Researcher: The site on this target poses a mixed chemical problem. A greasy patch of proline, isoleucine and valine lies among lysines, an arginine and several glutamates, and beside it runs a polar loop rich in asparagine and serine. A binder has to cover the grease without burying unpaired charge, and still find partners along the loop. The target is the glycerol-3-phosphate responsive antiterminator from Fusobacterium, possibly one domain of it, and the binder is a nanobody. Every structure here, and every verdict on binding, is calculated by computer; none comes from a laboratory measurement. Both chains are numbered sequentially from their first residue, not by an antibody scheme.

Target sequence: MKIKSILERNPIIPAIKDNITLKKALNSNSELVFIILASIVNIKEYCDKLKEKKKIIYVHIDMIDGLNSTNNGIDYIMNTIKPDGILTTKSNVVAHAYKNNISVIQRFFILDTLSYEKALLNIKENKIAAAEIMPGLMPKIIKKLSQKTHIPIITGGLVKEKEDVINAIKAGALSVSTTETSLWEE

Starting nanobody: QVQLVESGGGLVQAGGSLRLSCAASGFTLPIKSMHWYRQAPGKEREWVAAIFVGLDLEHYADSVKGRFTISRDNAKNTVYLQMNSLKPEDTAVYYCNVVYKEYDEPPQTYWGQGTQVTVSA

Folding the sequences together gives this model.
């Protein structure tokens, strides 16, 4: 499955963090959802419900309460919960996912020149399906990164308004992830 | 009955222009997004452009950005693709696609039958 075309068709990605946002995401127009906060107790229920609605599911492996994002934790998620892919900030998780043909979106927090340069180096390794640049209010950074790689760029974090989404996409992001449910009604 | 009818394809020399139309009928609720796809011989179908109605936003694949313009006529439920500066690589069957959500159902996609665009060198 090519994630690029999915991202192009789905400019807003619901980011699910609880049962309330899950219920709203089930009825959203987006084909793609992120689970950005969950626990070992509820992750299977979340994914099963989303699969009933034929959603494409990426799970933030770093943010599952009760589960470490070790190789065993990754394998448990992929073999038992069976999302379509994972989100992570961690390069060791990316390496394991790449080795095992697991689709991964890596999240990068851009705080300064050093973190920008590290993100660009990781993106250029071509081991990830897409890069999520955080926070989502940096069109200049999005533009610079999108011009330097064929890897899809998406963004998220602090995105609350429709104009935030429009500005990010015009800068070169394919999609914007957000917990702001009013934006999911677009 | 939901129907999508594409028109406006044809043969054109490189550097020329064509305007594709897709007339949509049979929808009882608002259309959420409208898309153009294309499929060249021996290749997979690829996304070209979209209008996301709620965002009032047009979006384009990199290969057509700056050359193609998607637009709509709300009164006629018609979406257009203005194709300028055409290249032989643009030769394909072009498909209209709409995303529509009926109450209590997952979003549905509907496809037209396609219109041929051929760009000669």

How does the starting design sit on that surface?

Modeller: Mostly through CDR2. The binder's Leu55 lies over the target's Pro11, Ile12, Lys162 and Val165, while its Phe52 covers Arg9 and Pro11. Leu57 rests on Ile169 and Lys170, and His59 also touches Ile169. The backbone of Gly54 hydrogen-bonds to Lys162. Around this core, the binder's Trp47 and His35 lean on Arg9, with Trp47 reaching Glu8 too, and Lys32 in CDR1 and Pro107 in CDR3 both contact Asn29 in the polar loop. This design is the first baseline.

Researcher: Trial 1 is F52K, in CDR2. It replaces a flat aromatic ring with a long, positively charged chain, right where the binder meets Arg9 and Pro11. What happens?

Modeller: F52K is expected to be a much weaker binder, so the starting design remains the baseline. Phe52 had been covering the target's Arg9 and Pro11; with Lys52 the model no longer settles on a trustworthy placement, so no new contacts can be read. A likely reason is charge: lysine brings a positive group towards an arginine and gives up the aromatic surface that suited the proline.

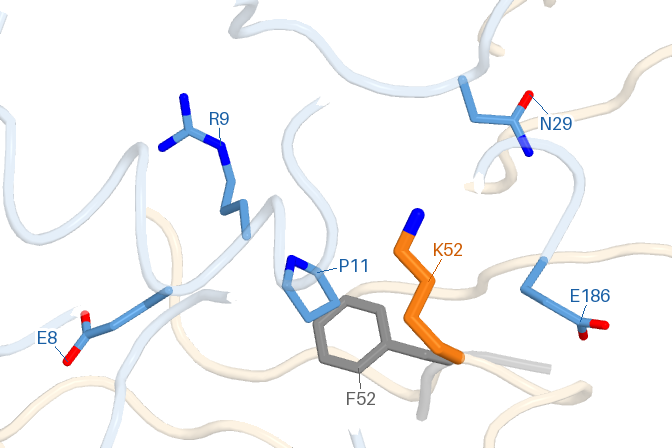
F52K, with the old side chain in gray, the new one in orange and target residues, including Arg9 and Pro11, in blue. The close-ups each come from a single predicted structure, whose polar contacts are dashed; the description keeps to bonds found in a majority of the models.

Researcher: Trial 2 moves to the middle of the greasy patch with L55G. Glycine has no side chain at all. Does the loop still hold?

Modeller: By a wide margin, L55G ranks lower than the baseline, and it is not kept. Leu55 touches four target residues, Pro11, Ile12, Lys162 and Val165, and the variant has no reliable pose to compare with that. The probable cause is simple loss of size and grease, since glycine offers nothing to cover the patch.

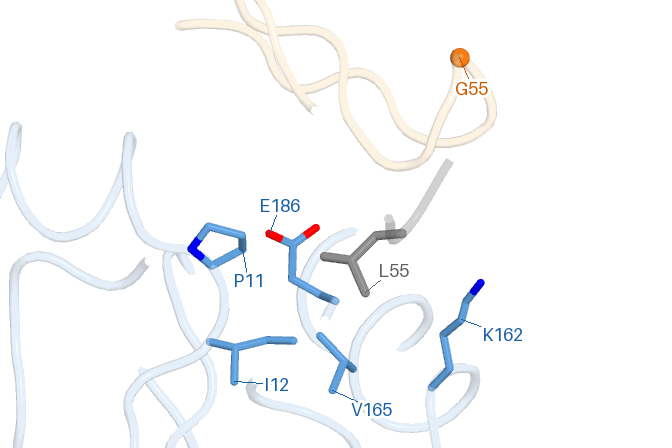
L55G laid onto the earlier design's pose, with the target's Pro11, Ile12, Lys162 and Val165 among the residues drawn.

Researcher: Trial 3 is L29S in CDR1. Leu29 has no steady contact with the target, so this swaps a greasy side chain for a small polar one away from the interface. Does it register?

Modeller: It does: L29S is predicted to strengthen binding, and it becomes the baseline. Ser29 makes no steady target contact either. The visible change is nearby, where the side chain of the binder's Lys32 now hydrogen-bonds to the backbone of the target's Glu185. Any benefit is therefore probably indirect, but the contacts don't show how position 29 brings it about.

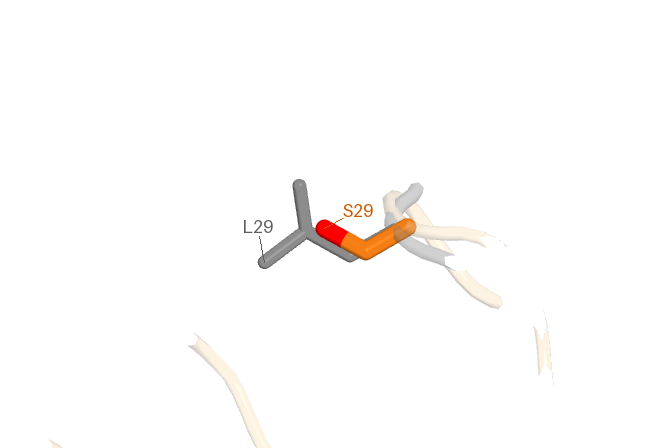
L29S, with the old binder laid onto the new pose; no target residue is close enough to be drawn.

Researcher: With Ser29 in place, trial 4 tries D56P in CDR2. Asp56 has no steady partner on the target, though it sits next to the important Leu55. Is a proline welcome there?

Modeller: D56P is a poorer predicted binder, and the baseline is unchanged. Pro56 does gain a contact with the target's Ile166, and elsewhere the binder's Trp47 reaches Ser5 and its Lys101 reaches Asn27. Against that, Leu55 lets go of Ile12 and Lys162, and the side chain of His59 loses its hydrogen bond to the backbone of Glu8. The new greasy contact probably doesn't repay what the neighboring residues give up.

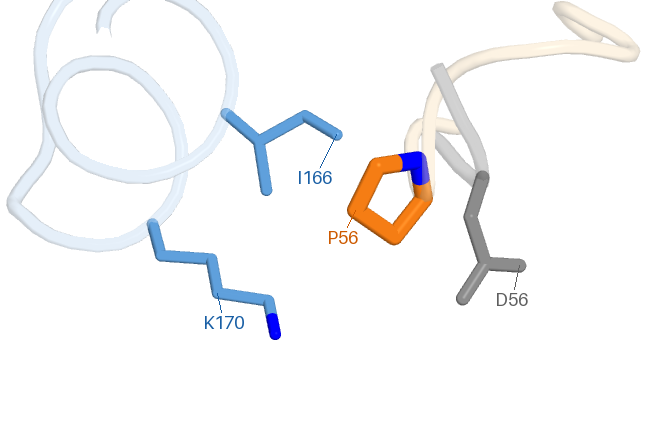
D56P, drawn with the target's Ile166 and Lys170.

Researcher: Trial 5 carries two mutations, E58T + T109R. Glu58 is in CDR2 and Thr109 in CDR3, and neither has a steady target contact. One change removes a negative charge; the other adds a long positive side chain. What does the pair do?

Modeller: The pair ranks higher, and both mutations join the baseline. Thr58 still makes no steady contact, whereas the side chain of Arg109 now hydrogen-bonds to the backbone of the target's Asn29. Arginine's length and polarity plausibly suit that loop, but this trial alone can't divide the gain between the two mutations.

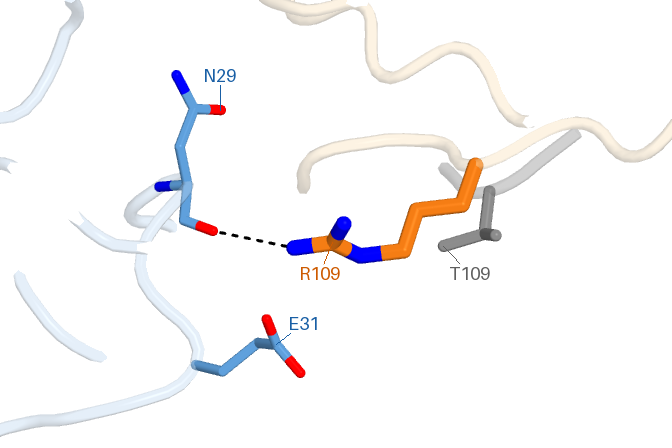
T109R from the double mutation, drawn with the target's Asn29 and Glu31.

Researcher: Trial 6 is another pair, F52Y + L55I. Both are conservative on paper: tyrosine is phenylalanine with a hydroxyl, and isoleucine is as greasy as leucine but shaped differently. In the current baseline, Leu55 also touches Ile166. Does the patch accept them?

Modeller: F52Y + L55I is predicted to weaken binding severely, and neither mutation is carried forward. Tyr52 still touches the target's Pro11, but in place of packing against Arg9 its side chain hydrogen-bonds to that residue's backbone. Ile55 keeps Ile12 and Lys162 and picks up Glu186, yet loses Pro11, Val165 and Ile166. Leu57 also drops Lys170. There are gains too, including a salt bridge from the binder's Arg109 to Glu31, but they don't seem to make up for the thinner greasy contact. Which mutation does more harm is open at this point.

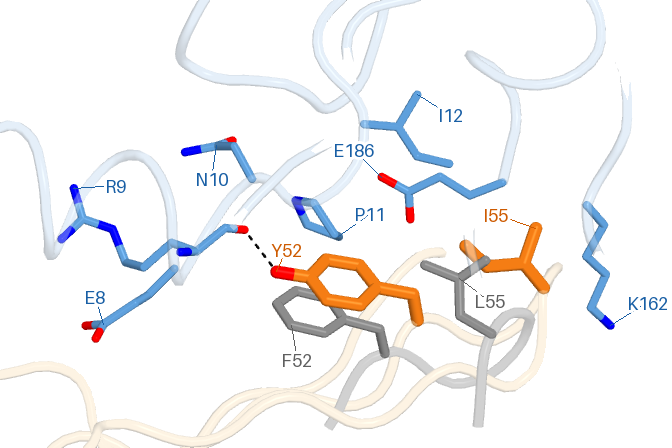
F52Y + L55I, with the target's Arg9, Pro11, Ile12 and Lys162 among the residues drawn.

Researcher: Trial 7 tests F52S + L57K, again in CDR2. Leu57 rests on Ile169 and Lys170, so one mutation shrinks a ring to a small polar group and the other puts a charge at the far edge of the patch. Where does that leave the design?

Modeller: Far below the baseline, which stays as it is: F52S + L57K is expected to be a much weaker binder. The model finds no dependable pose, so the contacts Phe52 made with Arg9 and Pro11, and Leu57 with Ile169 and Lys170, have no readable replacements. Serine is too small to cover what phenylalanine covers, and a lysine facing Lys170 would set like charges together. Either could be responsible, and the pair doesn't say which.

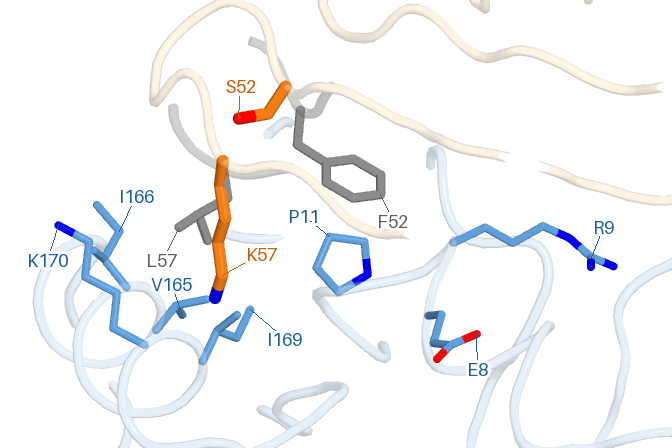
F52S + L57K laid onto the earlier design's pose, with the target's Arg9, Pro11, Ile169 and Lys170 among the residues drawn.

Researcher: Trial 8 pairs L55S with E102L. Ser55 would put a small polar group on the greasy patch. In CDR3, Glu102 only brushes the target's Glu185, so leucine there removes a negative charge near another one. Do the two balance?

Modeller: They don't. L55S + E102L ranks much lower, and the baseline holds. Ser55 keeps only Ile166 from the five target residues that Leu55 touches, and Leu102 finds no steady contact. In CDR3, Lys101 also loses Ser28 and Asn29, and Tyr103 loses Glu185. Serine's small size and polarity probably leave the patch poorly covered, though the share owed to E102L can't be separated.

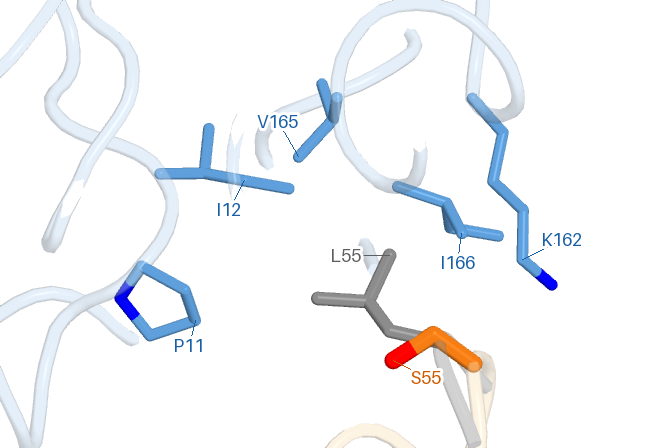
L55S from the double mutation, drawn with the target's Pro11, Ile12, Lys162, Val165 and Ile166.

Researcher: Trial 9 is P106S, in CDR3. Pro106 has only a slight contact with Asn27 in the target's polar loop, and serine could offer that loop a hydrogen bond. Does it help?

Modeller: P106S is predicted to bind about as well as the baseline, so it isn't adopted. Ser106 does form hydrogen bonds with the target's Asn27 and Lys53. Leu57 also reaches Ile166, His59 reaches Ile169, and the binder's Lys65 no longer sits near the like-charged Lys4. On contacts alone one might expect a gain, and they don't explain why none appears.

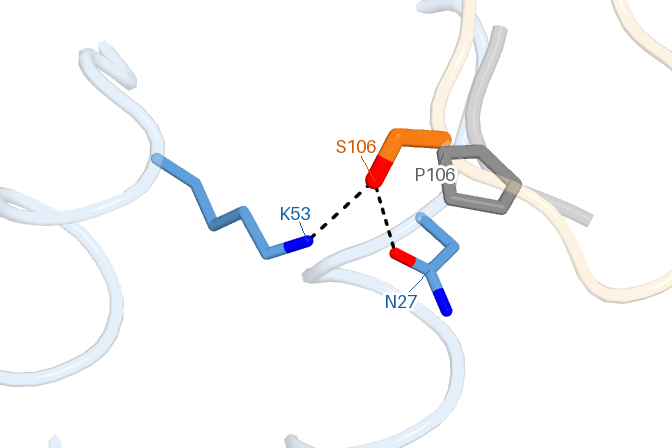
P106S, drawn with the target's Asn27 and Lys53.

Researcher: Trial 10 takes F52E + P106W. Glu52 would place a negative charge near Arg9, which sounds like a natural pairing, and Trp106 would bring a large aromatic ring to the loop. Is opposite charge enough?

Modeller: Not in this combination, which is predicted to weaken binding greatly and is dropped. Once more there is no pose firm enough to read, so neither a Glu52 pairing with Arg9 nor a Trp106 contact with Asn27 can be claimed. Glutamate lacks the greasy aromatic surface that Phe52 lays on Pro11, which may matter more than the charge, but the bulky tryptophan could also be to blame.

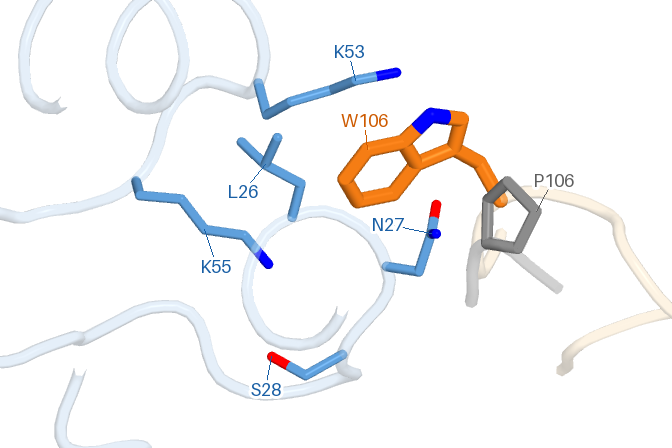
P106W from the double mutation, with the target's Asn27, Ser28 and Lys53 among the residues drawn.

Researcher: Trial 11 returns to a residue brought in earlier, with R109N. Asparagine is polar but shorter and uncharged. Can it replace the arginine?

Modeller: R109N is a poorer predicted binder, and Arg109 stays. The side-chain hydrogen bond to the backbone of the target's Asn29 disappears, and Asn109 has no steady contact. Further off, Leu55 loses Val165, His59 loses Leu174 and Lys101 loses Ser28. The shorter side chain probably can't serve the loop as arginine does.

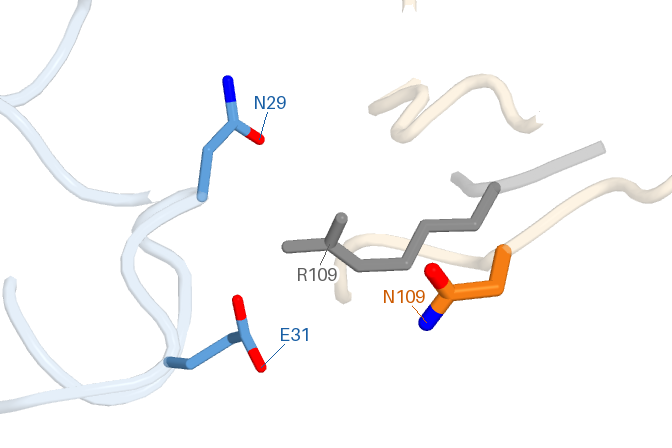
R109N, drawn with the target's Asn29 and Glu31.

Researcher: Trial 12 tests L55I by itself, with Phe52 left alone. What does the change of shape do here?

Modeller: On its own, L55I ranks lower, and Leu55 is retained. Ile55 holds on to the target's Pro11, Lys162 and Ile166 but loses Ile12 and Val165. The binder's Arg109 gains a salt bridge with Glu31, while Lys101 loses Ser28 and Asn29 and Tyr103 loses Glu185. Since the two side chains are equally greasy, shape is the likelier issue. The drop is smaller than for F52Y + L55I, which hints that Tyr52 adds to the cost in that pair.

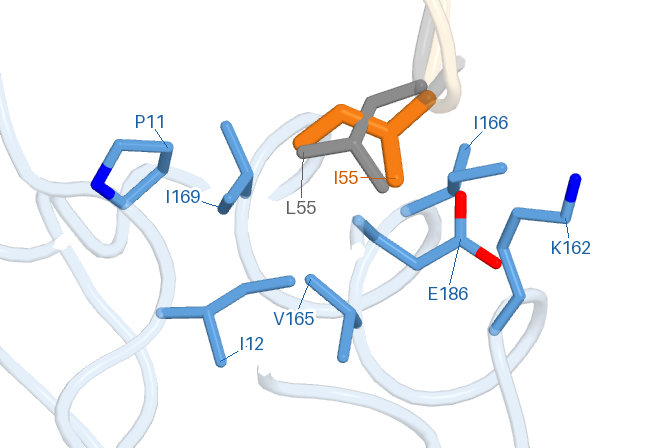
L55I, with the target's Pro11, Ile12, Lys162 and Val165 among the residues drawn.

Researcher: Trial 13 is P107L in CDR3. In the baseline, Pro107 touches Asn27, Ser28 and Asn29 along the polar loop. Would a larger greasy side chain reach further?

Modeller: P107L is expected to be a weaker binder, so the baseline keeps its proline. Leu107 touches only Asn29, and nearby Lys101 loses Ser28 and Asn29 while Tyr103 loses Glu185. A bulkier greasy chain is perhaps a poor match for such a polar stretch.

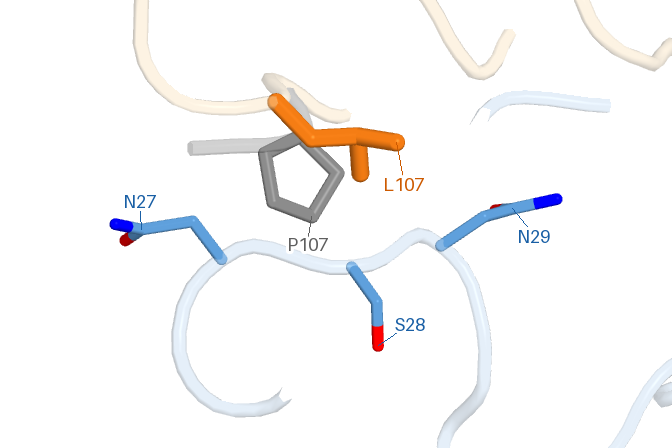
P107L, drawn with the target's Asn27, Ser28 and Asn29.

Researcher: Trial 14 is R109S, a still smaller polar side chain at position 109. Does it manage?

Modeller: Binding is predicted to weaken with R109S, and the arginine remains. As with asparagine, the hydrogen bond to the backbone of the target's Asn29 is gone and nothing steady replaces it. Lys101 and Tyr103 also lose their contacts with Ser28, Asn29 and Glu185. Small size is again the likely shortfall.

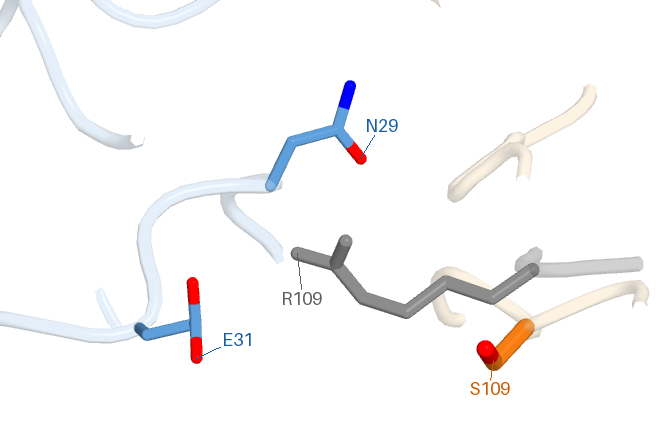
R109S, drawn with the target's Asn29 and Glu31.

Researcher: Trial 15 is P30G in CDR1, next to Ser29. Pro30 has no steady target contact, and glycine removes its side chain. Does anything change?

Modeller: P30G is a better predicted binder, and it becomes the baseline. Gly30 touches nothing on the target, so the effect must be indirect. Leu57 gains Ile166 and His59 gains Ile169, while Lys101 gives up Asn29. Two like-charge approaches ease: the binder's Lys65 to Lys4, and its Asp104 to Glu185. P106S shows most of these shifts without a gain, so relief around Glu185 may be what counts, though that is tentative.

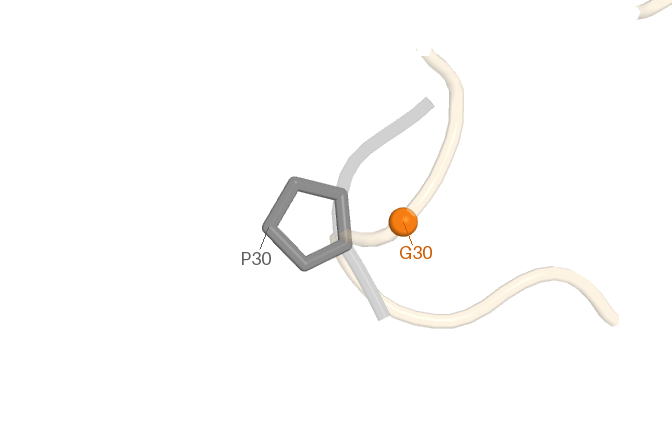
P30G in CDR1; no target residue is close enough to be drawn.

Researcher: Trial 16 is E105Q in CDR3, which removes a negative charge while keeping the size. Glu105 only grazes the target's Asn27. Is the charge important?

Modeller: Apparently not: E105Q ranks level with the baseline and isn't taken up. Gln105 grazes Asn27 just as before, and although Lys32 loses its contact with Asn29, the prediction hardly moves. A side chain with so little contact probably has little to contribute either way.

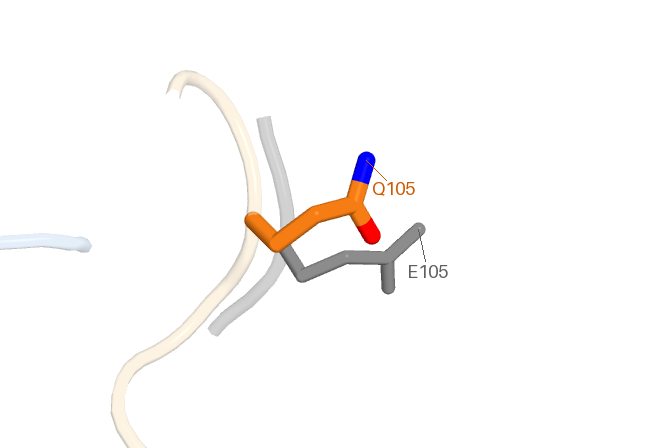
E105Q in CDR3; no target residue is close enough to be drawn.

Researcher: That is the last trial. Which design comes out on top?

Modeller: The one from trial 15, carrying L29S, P30G, E58T and T109R. It is predicted to bind far more strongly than the starting design.

Final nanobody: QVQLVESGGGLVQAGGSLRLSCAASGFTSGIKSMHWYRQAPGKEREWVAAIFVGLDLTHYADSVKGRFTISRDNAKNTVYLQMNSLKPEDTAVYYCNVVYKEYDEPPQRYWGQGTQVTVSA

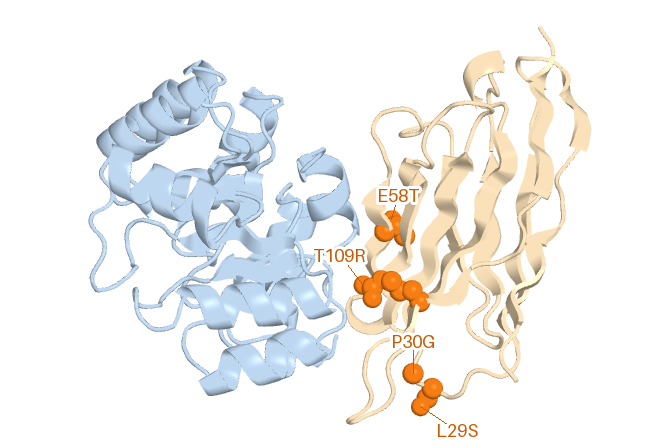
The whole final complex, target in pale blue and binder in pale orange, with the side chains that differ from the start as orange spheres.

Researcher: What, then, does this target want from a binder?

Modeller: The predictions favor a greasy CDR2 core first. Position 55 wants leucine: glycine and even isoleucine rank lower alone, and serine does so in a pair. Position 52 wants phenylalanine over Arg9 and Pro11. Lysine fails there by itself, while tyrosine, serine and glutamate were tried only alongside other mutations. Leucine at 57 fits the patch's far edge, though its one replacement, lysine, also came in a pair.

Along the polar loop, position 109 favors arginine over asparagine or serine, and position 107 favors proline over leucine. Positions 105 and 106 tolerate a small polar change. Near Glu185, positive side chains look useful: in the final model Lys101 forms a salt bridge with it and Lys32 hydrogen-bonds to its backbone, but neither lysine was varied, nor were Trp47 and His59, which also make contacts.

What to avoid is a positive charge at 52, a small or reshaped side chain at 55, and proline at 56. Residues without contacts deserve attention too, since L29S and P30G both help in the predictions without touching the target. The worth of E58T stays unsettled, because it was never tested apart from T109R.